Substitutions in a minibinder against a Psychrobacillus DUF5348 protein

The target was a DUF5348 domain-containing protein from Psychrobacillus. Its site spanned several strands and neighboring loops, mixing hydrophobic side chains with charged residues and exposed backbone.

Target sequence: MIGLLTKNSQGRYAFYNGFYFKTGDAIEIKLDYYHWVQTIIKQKDEDYYLKDFPNLKIEGLTARKVV

Starting binder, 93 residues: QSIEEGFLKYGKKLSKSLIKEIKKQVKNSDLDDESNEIMMGLLKAVKNGDDDEFYSIVKKMKKKYSKAERIEIYLSLNQAIDLAELKIEKKLQ

All structures and binding effects here were computed, and none of these binders was made or tested. Residues belong to the binder unless assigned to the target.

Round 1 tried L83D+L86F in helix 5, where L83 rested on target G60 and L86 grazed target L4. The predicted consequence was weakened binding. Neither new residue held a steady contact, suggesting that the leucines fitted this nonpolar patch better.

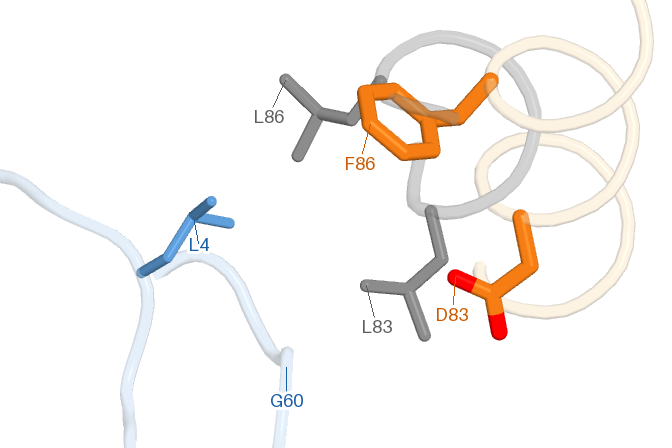
L83D+L86F near target L4 and G60, with old side chains gray, new ones orange and target residues blue. Here and below, any dashes link polar atoms that lie close in one sampled model; the text goes by what most predictions agree on, which may be fewer bonds.

Round 2 tried I3A+N78L. I3 in helix 1 and N78 in helix 5 both touched target L31, and N78 hydrogen-bonded to the backbone of target K30. Predicted affinity worsened sharply. No reliable bound arrangement emerged, perhaps because alanine offered less packing surface and leucine's side chain could not hydrogen-bond.

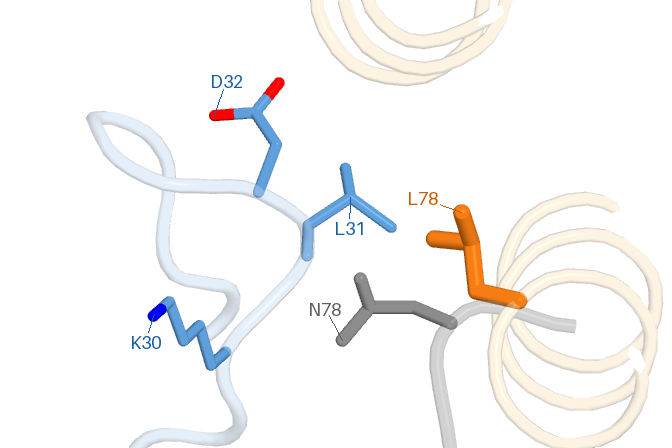
N78L beside target K30, L31 and D32.

Round 3 tried A68W+D82N in helix 5. A68 brushed target D52 and F53, while D82 formed a salt bridge with target K30 and a hydrogen bond with target T62. The variant was predicted to associate less readily than the starting design. W68 lay against target D52 and F53, and N82 bonded to target T62 and the backbone of G60. These contacts may not have repaid the lost salt bridge and the binder's loosened hold on target N55.

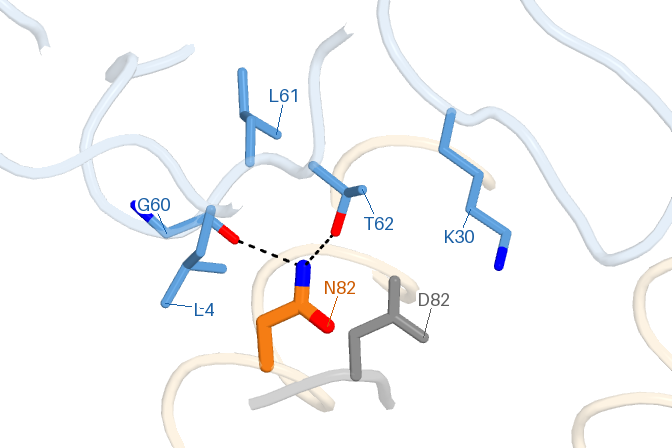
D82N among target L4, K30, G60 and T62.

Round 4 tried D30T+Q79P. Loop residue D30 touched target K57. Q79 in helix 5 bonded to the backbone of target K57 and E59 and lay against target G60 and L61. The variant was modelled as a far weaker binder and could not be placed with confidence. Proline cannot make those bonds and probably disrupted the helix.

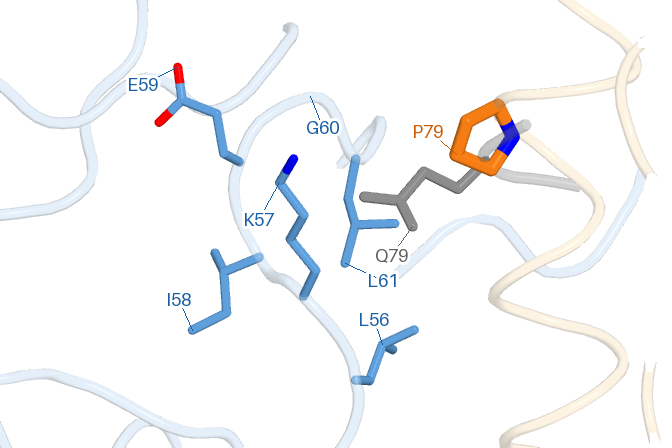
Q79P beside target residues L56 through L61.

Round 5 tried N28Q+L83A. N28 in helix 2 just reached target K57, and L83 covered target G60. Predicted affinity was greatly reduced. Q28 remained marginal, A83 had no lasting contact, and Q79 lost its backbone bonds. The leucine may have helped seat that stretch of helix.

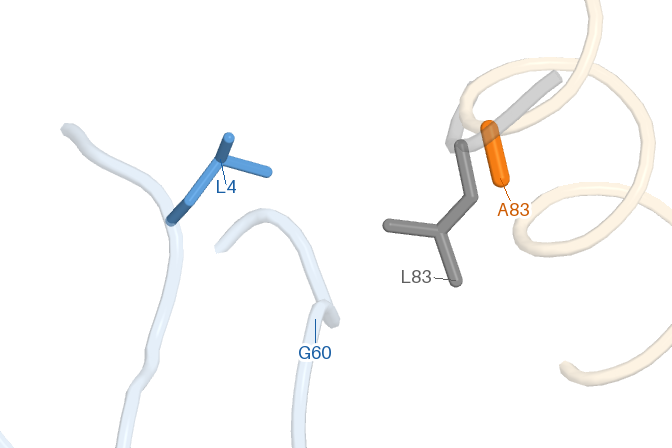
L83A near target L4 and G60.

Round 6 tried E72K+L75A in helix 5. E72 touched target F53 and bonded to the backbone of target N55 and L56, while L75 nestled among target I29, L31, F53 and L56. The computed consequence was much weaker binding. The complex had no dependable geometry. Alanine likely left the hydrophobic cluster unfilled, and lysine could not replace glutamate as a hydrogen-bond acceptor.

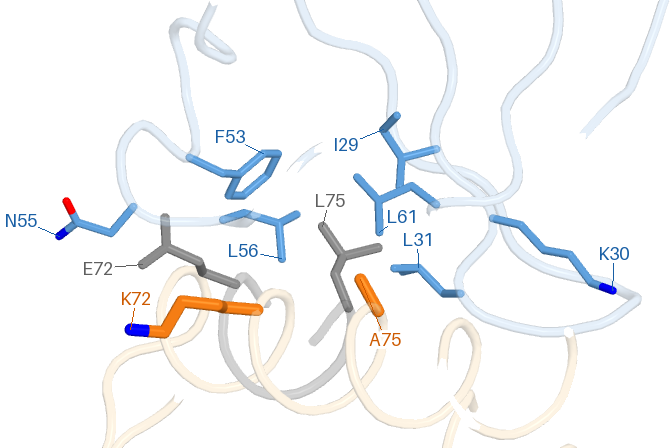
E72K+L75A with target I29, L31, F53, N55 and L56.

Round 7 tried I71T+Q79R in helix 5. I71 leaned on target V37 and F53, and Q79 bonded to the backbone of target K57 and E59. Predicted affinity improved, and both substitutions were carried forward in the best design so far. T71 kept both contacts. R79 lay along target K57 and L61 and retained the bond to target E59, while N28 gained a backbone hydrogen bond to target K57. Arginine's reach and hydrogen bonding may have outweighed the nearby positive charge of target K57, though neither substitution was tried alone.

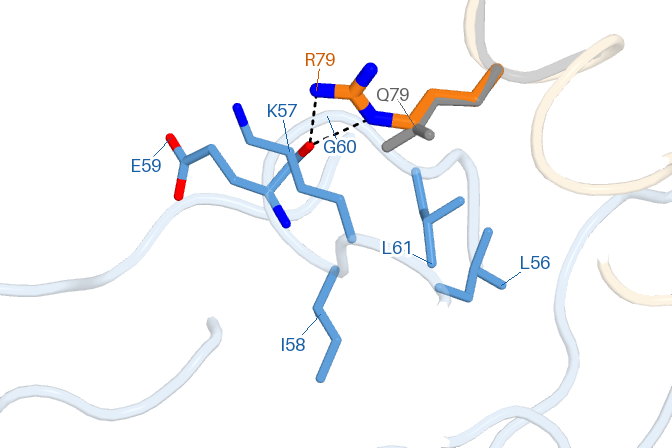
Q79R beside target K57, E59, G60 and L61.

Round 8 tried Q1W+L31H, both in loops. Q1 skimmed target H35, and binder L31 rested on target N55. The variant was expected to associate less readily than the best design so far. W1 settled against target H35 and H31 stayed on target N55. E72 lost its bond to the backbone of target L56, but D30 gained a salt bridge with target K57, so the contacts gave no clear explanation.

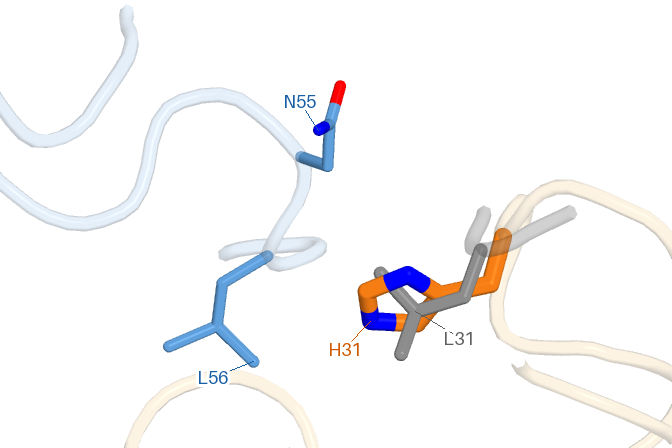
Binder L31H near target N55 and L56.

Round 9 tried L31S+L83Y, replacing the leucines on target N55 and G60. This was a far weaker binder in the predictions. Y83 still covered target G60, but S31 lost steady contact and E72 lost its backbone bonds. Despite new polar contacts elsewhere, the small serine may have left the interface around target N55 unsupported.

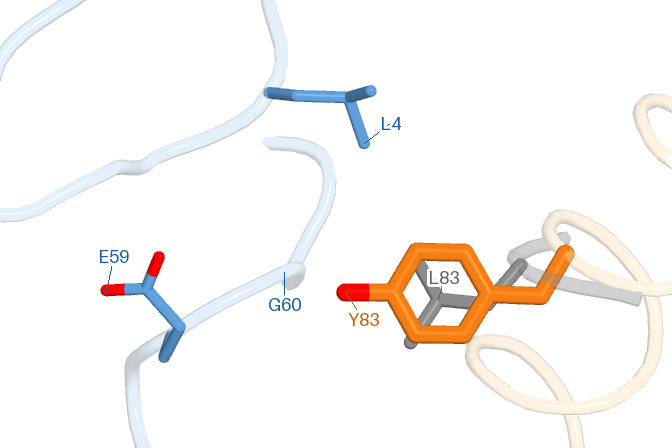
L83Y with target L4, E59 and G60.

Round 10 tried N78T+D82E. N78 touched target K30 and L31 and bonded to the former's backbone, while D82 paired with target K30 and bonded to target T62. Computed affinity improved, and the variant became the best design so far. T78 bonded to the backbone of target L31 instead, and E82 kept the salt bridge but released target T62. In helix 1, G6 gained a backbone-to-backbone bond with target Y33, F7 met target D32, and K9 met target Y33. Together, the substitutions may have let that helix settle against the target loop.

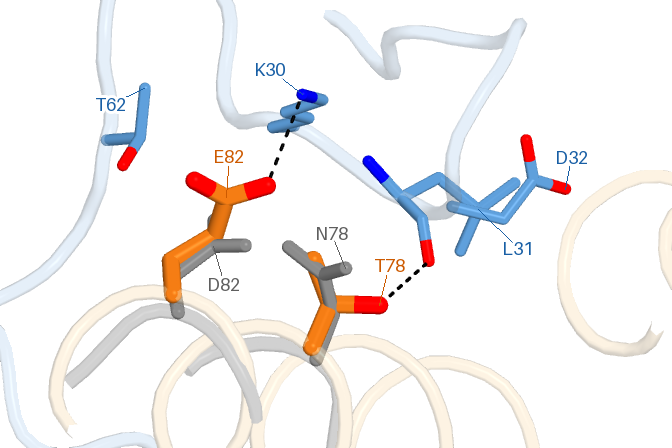
N78T+D82E with target K30, L31, D32 and T62.

Round 11 tried G6N+L31I. G6 held the backbone bond to target Y33, and binder L31 touched target N55. The modelled consequence was weakened binding. N6 bonded to target D32 instead, F7 and K9 slipped off target D32 and Y33 respectively, and I31 scarcely reached target N55. A side chain at position 6 probably hindered the close approach of helix 1.

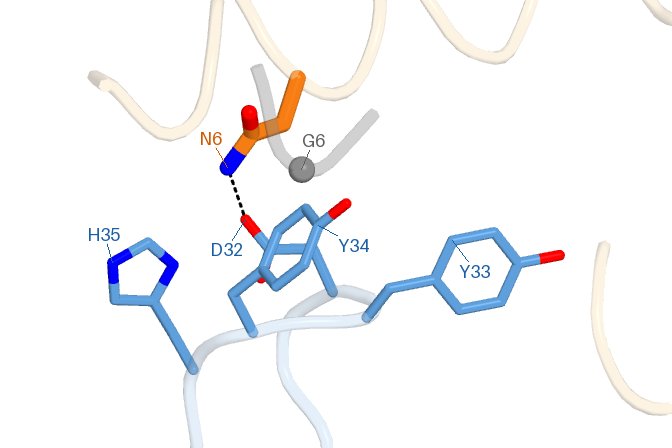
G6N beside target D32, Y33, Y34 and H35.

Round 12 tried I3D+L83F, at residues resting on target L31 and G60 respectively. Predicted affinity worsened greatly. Both contacts persisted and F83 also reached target L4, but Q1 lost its bond to target H35, Y74 left target L31, and L75 left target V37. Placing a carboxylate against a hydrophobic leucine was a plausible cost.

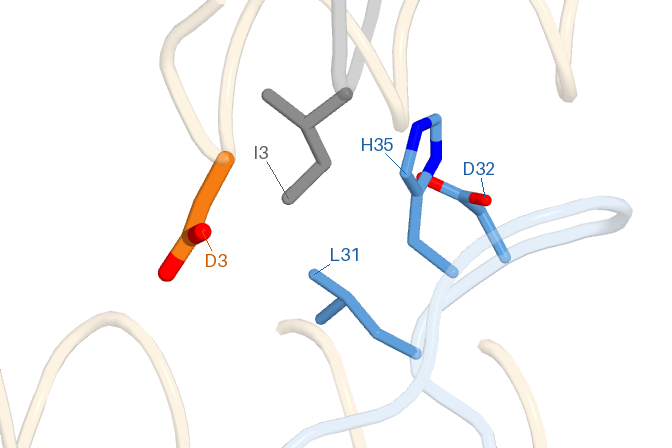
I3D near target L31, D32 and H35.

Round 13 tried K9S+L75Y. K9 lay on target Y33 and Y34, and L75 filled the cluster of target I29, L31, V37, F53 and L56. The variant was predicted to associate far less readily than the best design so far. Its placement was uncertain. Tyrosine was probably too bulky for the cluster, and serine too short to span the aromatic rings.

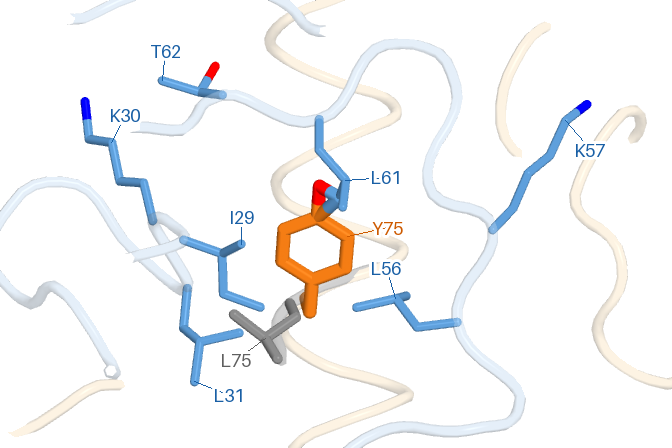
L75Y among target I29, L31, L56 and L61.

Round 14 tried Y10Q+T78I. Y10 in helix 1 touched target D32 and Y33, and T78 bonded to the backbone of target L31. The variant was computed to be a far weaker binder. Q10 had no stable contact, I78 touched target L31 without the bond, and Q1, G6 and F7 lost contacts with the target loop. Both the tyrosine ring and the threonine hydroxyl may have helped hold helix 1 there.

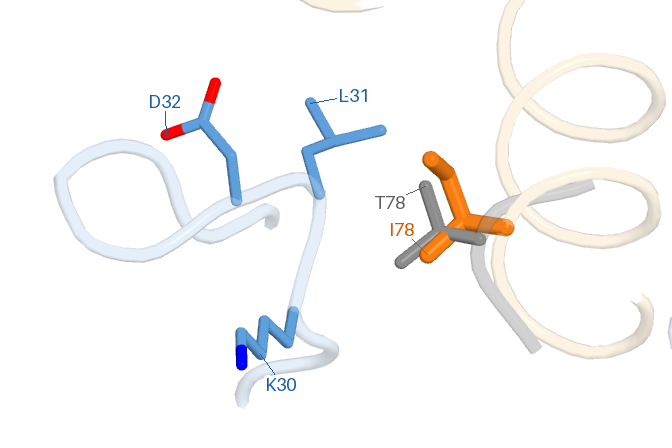
T78I beside target K30, L31 and D32.

Round 15 tried G6V+L83K. G6 bonded to the backbone of target Y33, and L83 covered target G60. Expected affinity fell steeply. No trustworthy complex emerged. Valine may have crowded the target loop, while lysine brought charge to a nonpolar contact.

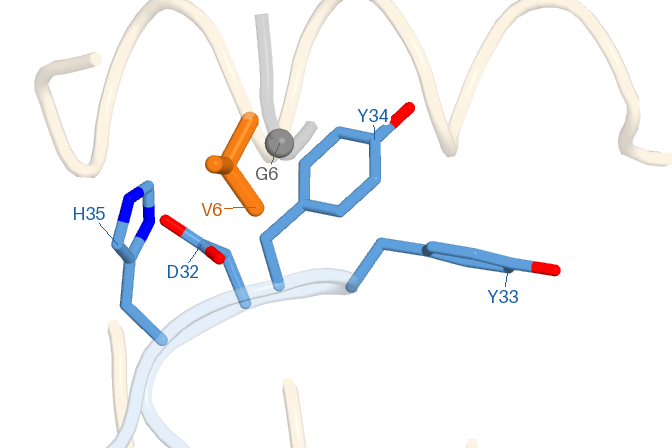
G6V laid onto the earlier design's pose, beside target D32, Y33, Y34 and H35.

Round 16 tried K9V+T78Q. K9 lay across target Y33 and Y34, and T78 touched target K30 and bonded to the backbone of target L31. The predicted consequence was greatly weakened binding. V9 made no lasting contact, Q78 only rested on target L31, and G6, F7 and Y10 lost loop contacts. Valine probably lacked lysine's reach, and glutamine seemed too long to reproduce threonine's bond.

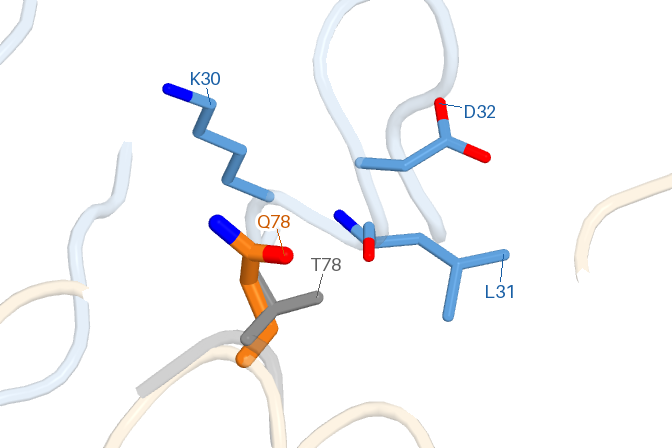
T78Q beside target K30, L31 and D32.

The best design overall came from round 10. It carried I71T+N78T+Q79R+D82E and was predicted to bind far better than the starting design, with a confidently modelled interface.

Final binder: QSIEEGFLKYGKKLSKSLIKEIKKQVKNSDLDDESNEIMMGLLKAVKNGDDDEFYSIVKKMKKKYSKAERTEIYLSLTRAIELAELKIEKKLQ

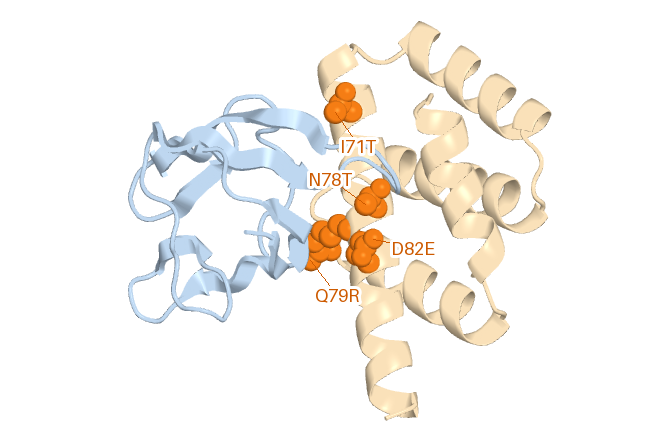
The final complex, with the target pale blue, the binder pale orange and the substituted side chains as orange spheres.

The predictions favored an interface carried by helix 5: leucine at 75 in the target's hydrophobic cluster, glutamate at 72 bonding to target N55, a compact hydrogen-bonding threonine at 78, and an acid at 82 facing target K30. They also favored arginine at 79 along target K57 through L61, together with threonine at 71 on target F53. In helix 1, the preferred residues were a hydrophobic I3 on target L31, glycine at 6 beside the target backbone, and the long K9 and aromatic Y10 on target D32 through Y34. Every variant replacing binder L31 or L83 had lower predicted affinity.

The predictions argued against proline at 79, a much smaller or larger residue at 75, nonpolar or long side chains at 78, added bulk at 6, charge at 3 or 83, and loss of the acids at 72 and 82. Because all substitutions came in pairs, these single-position preferences remain inferences.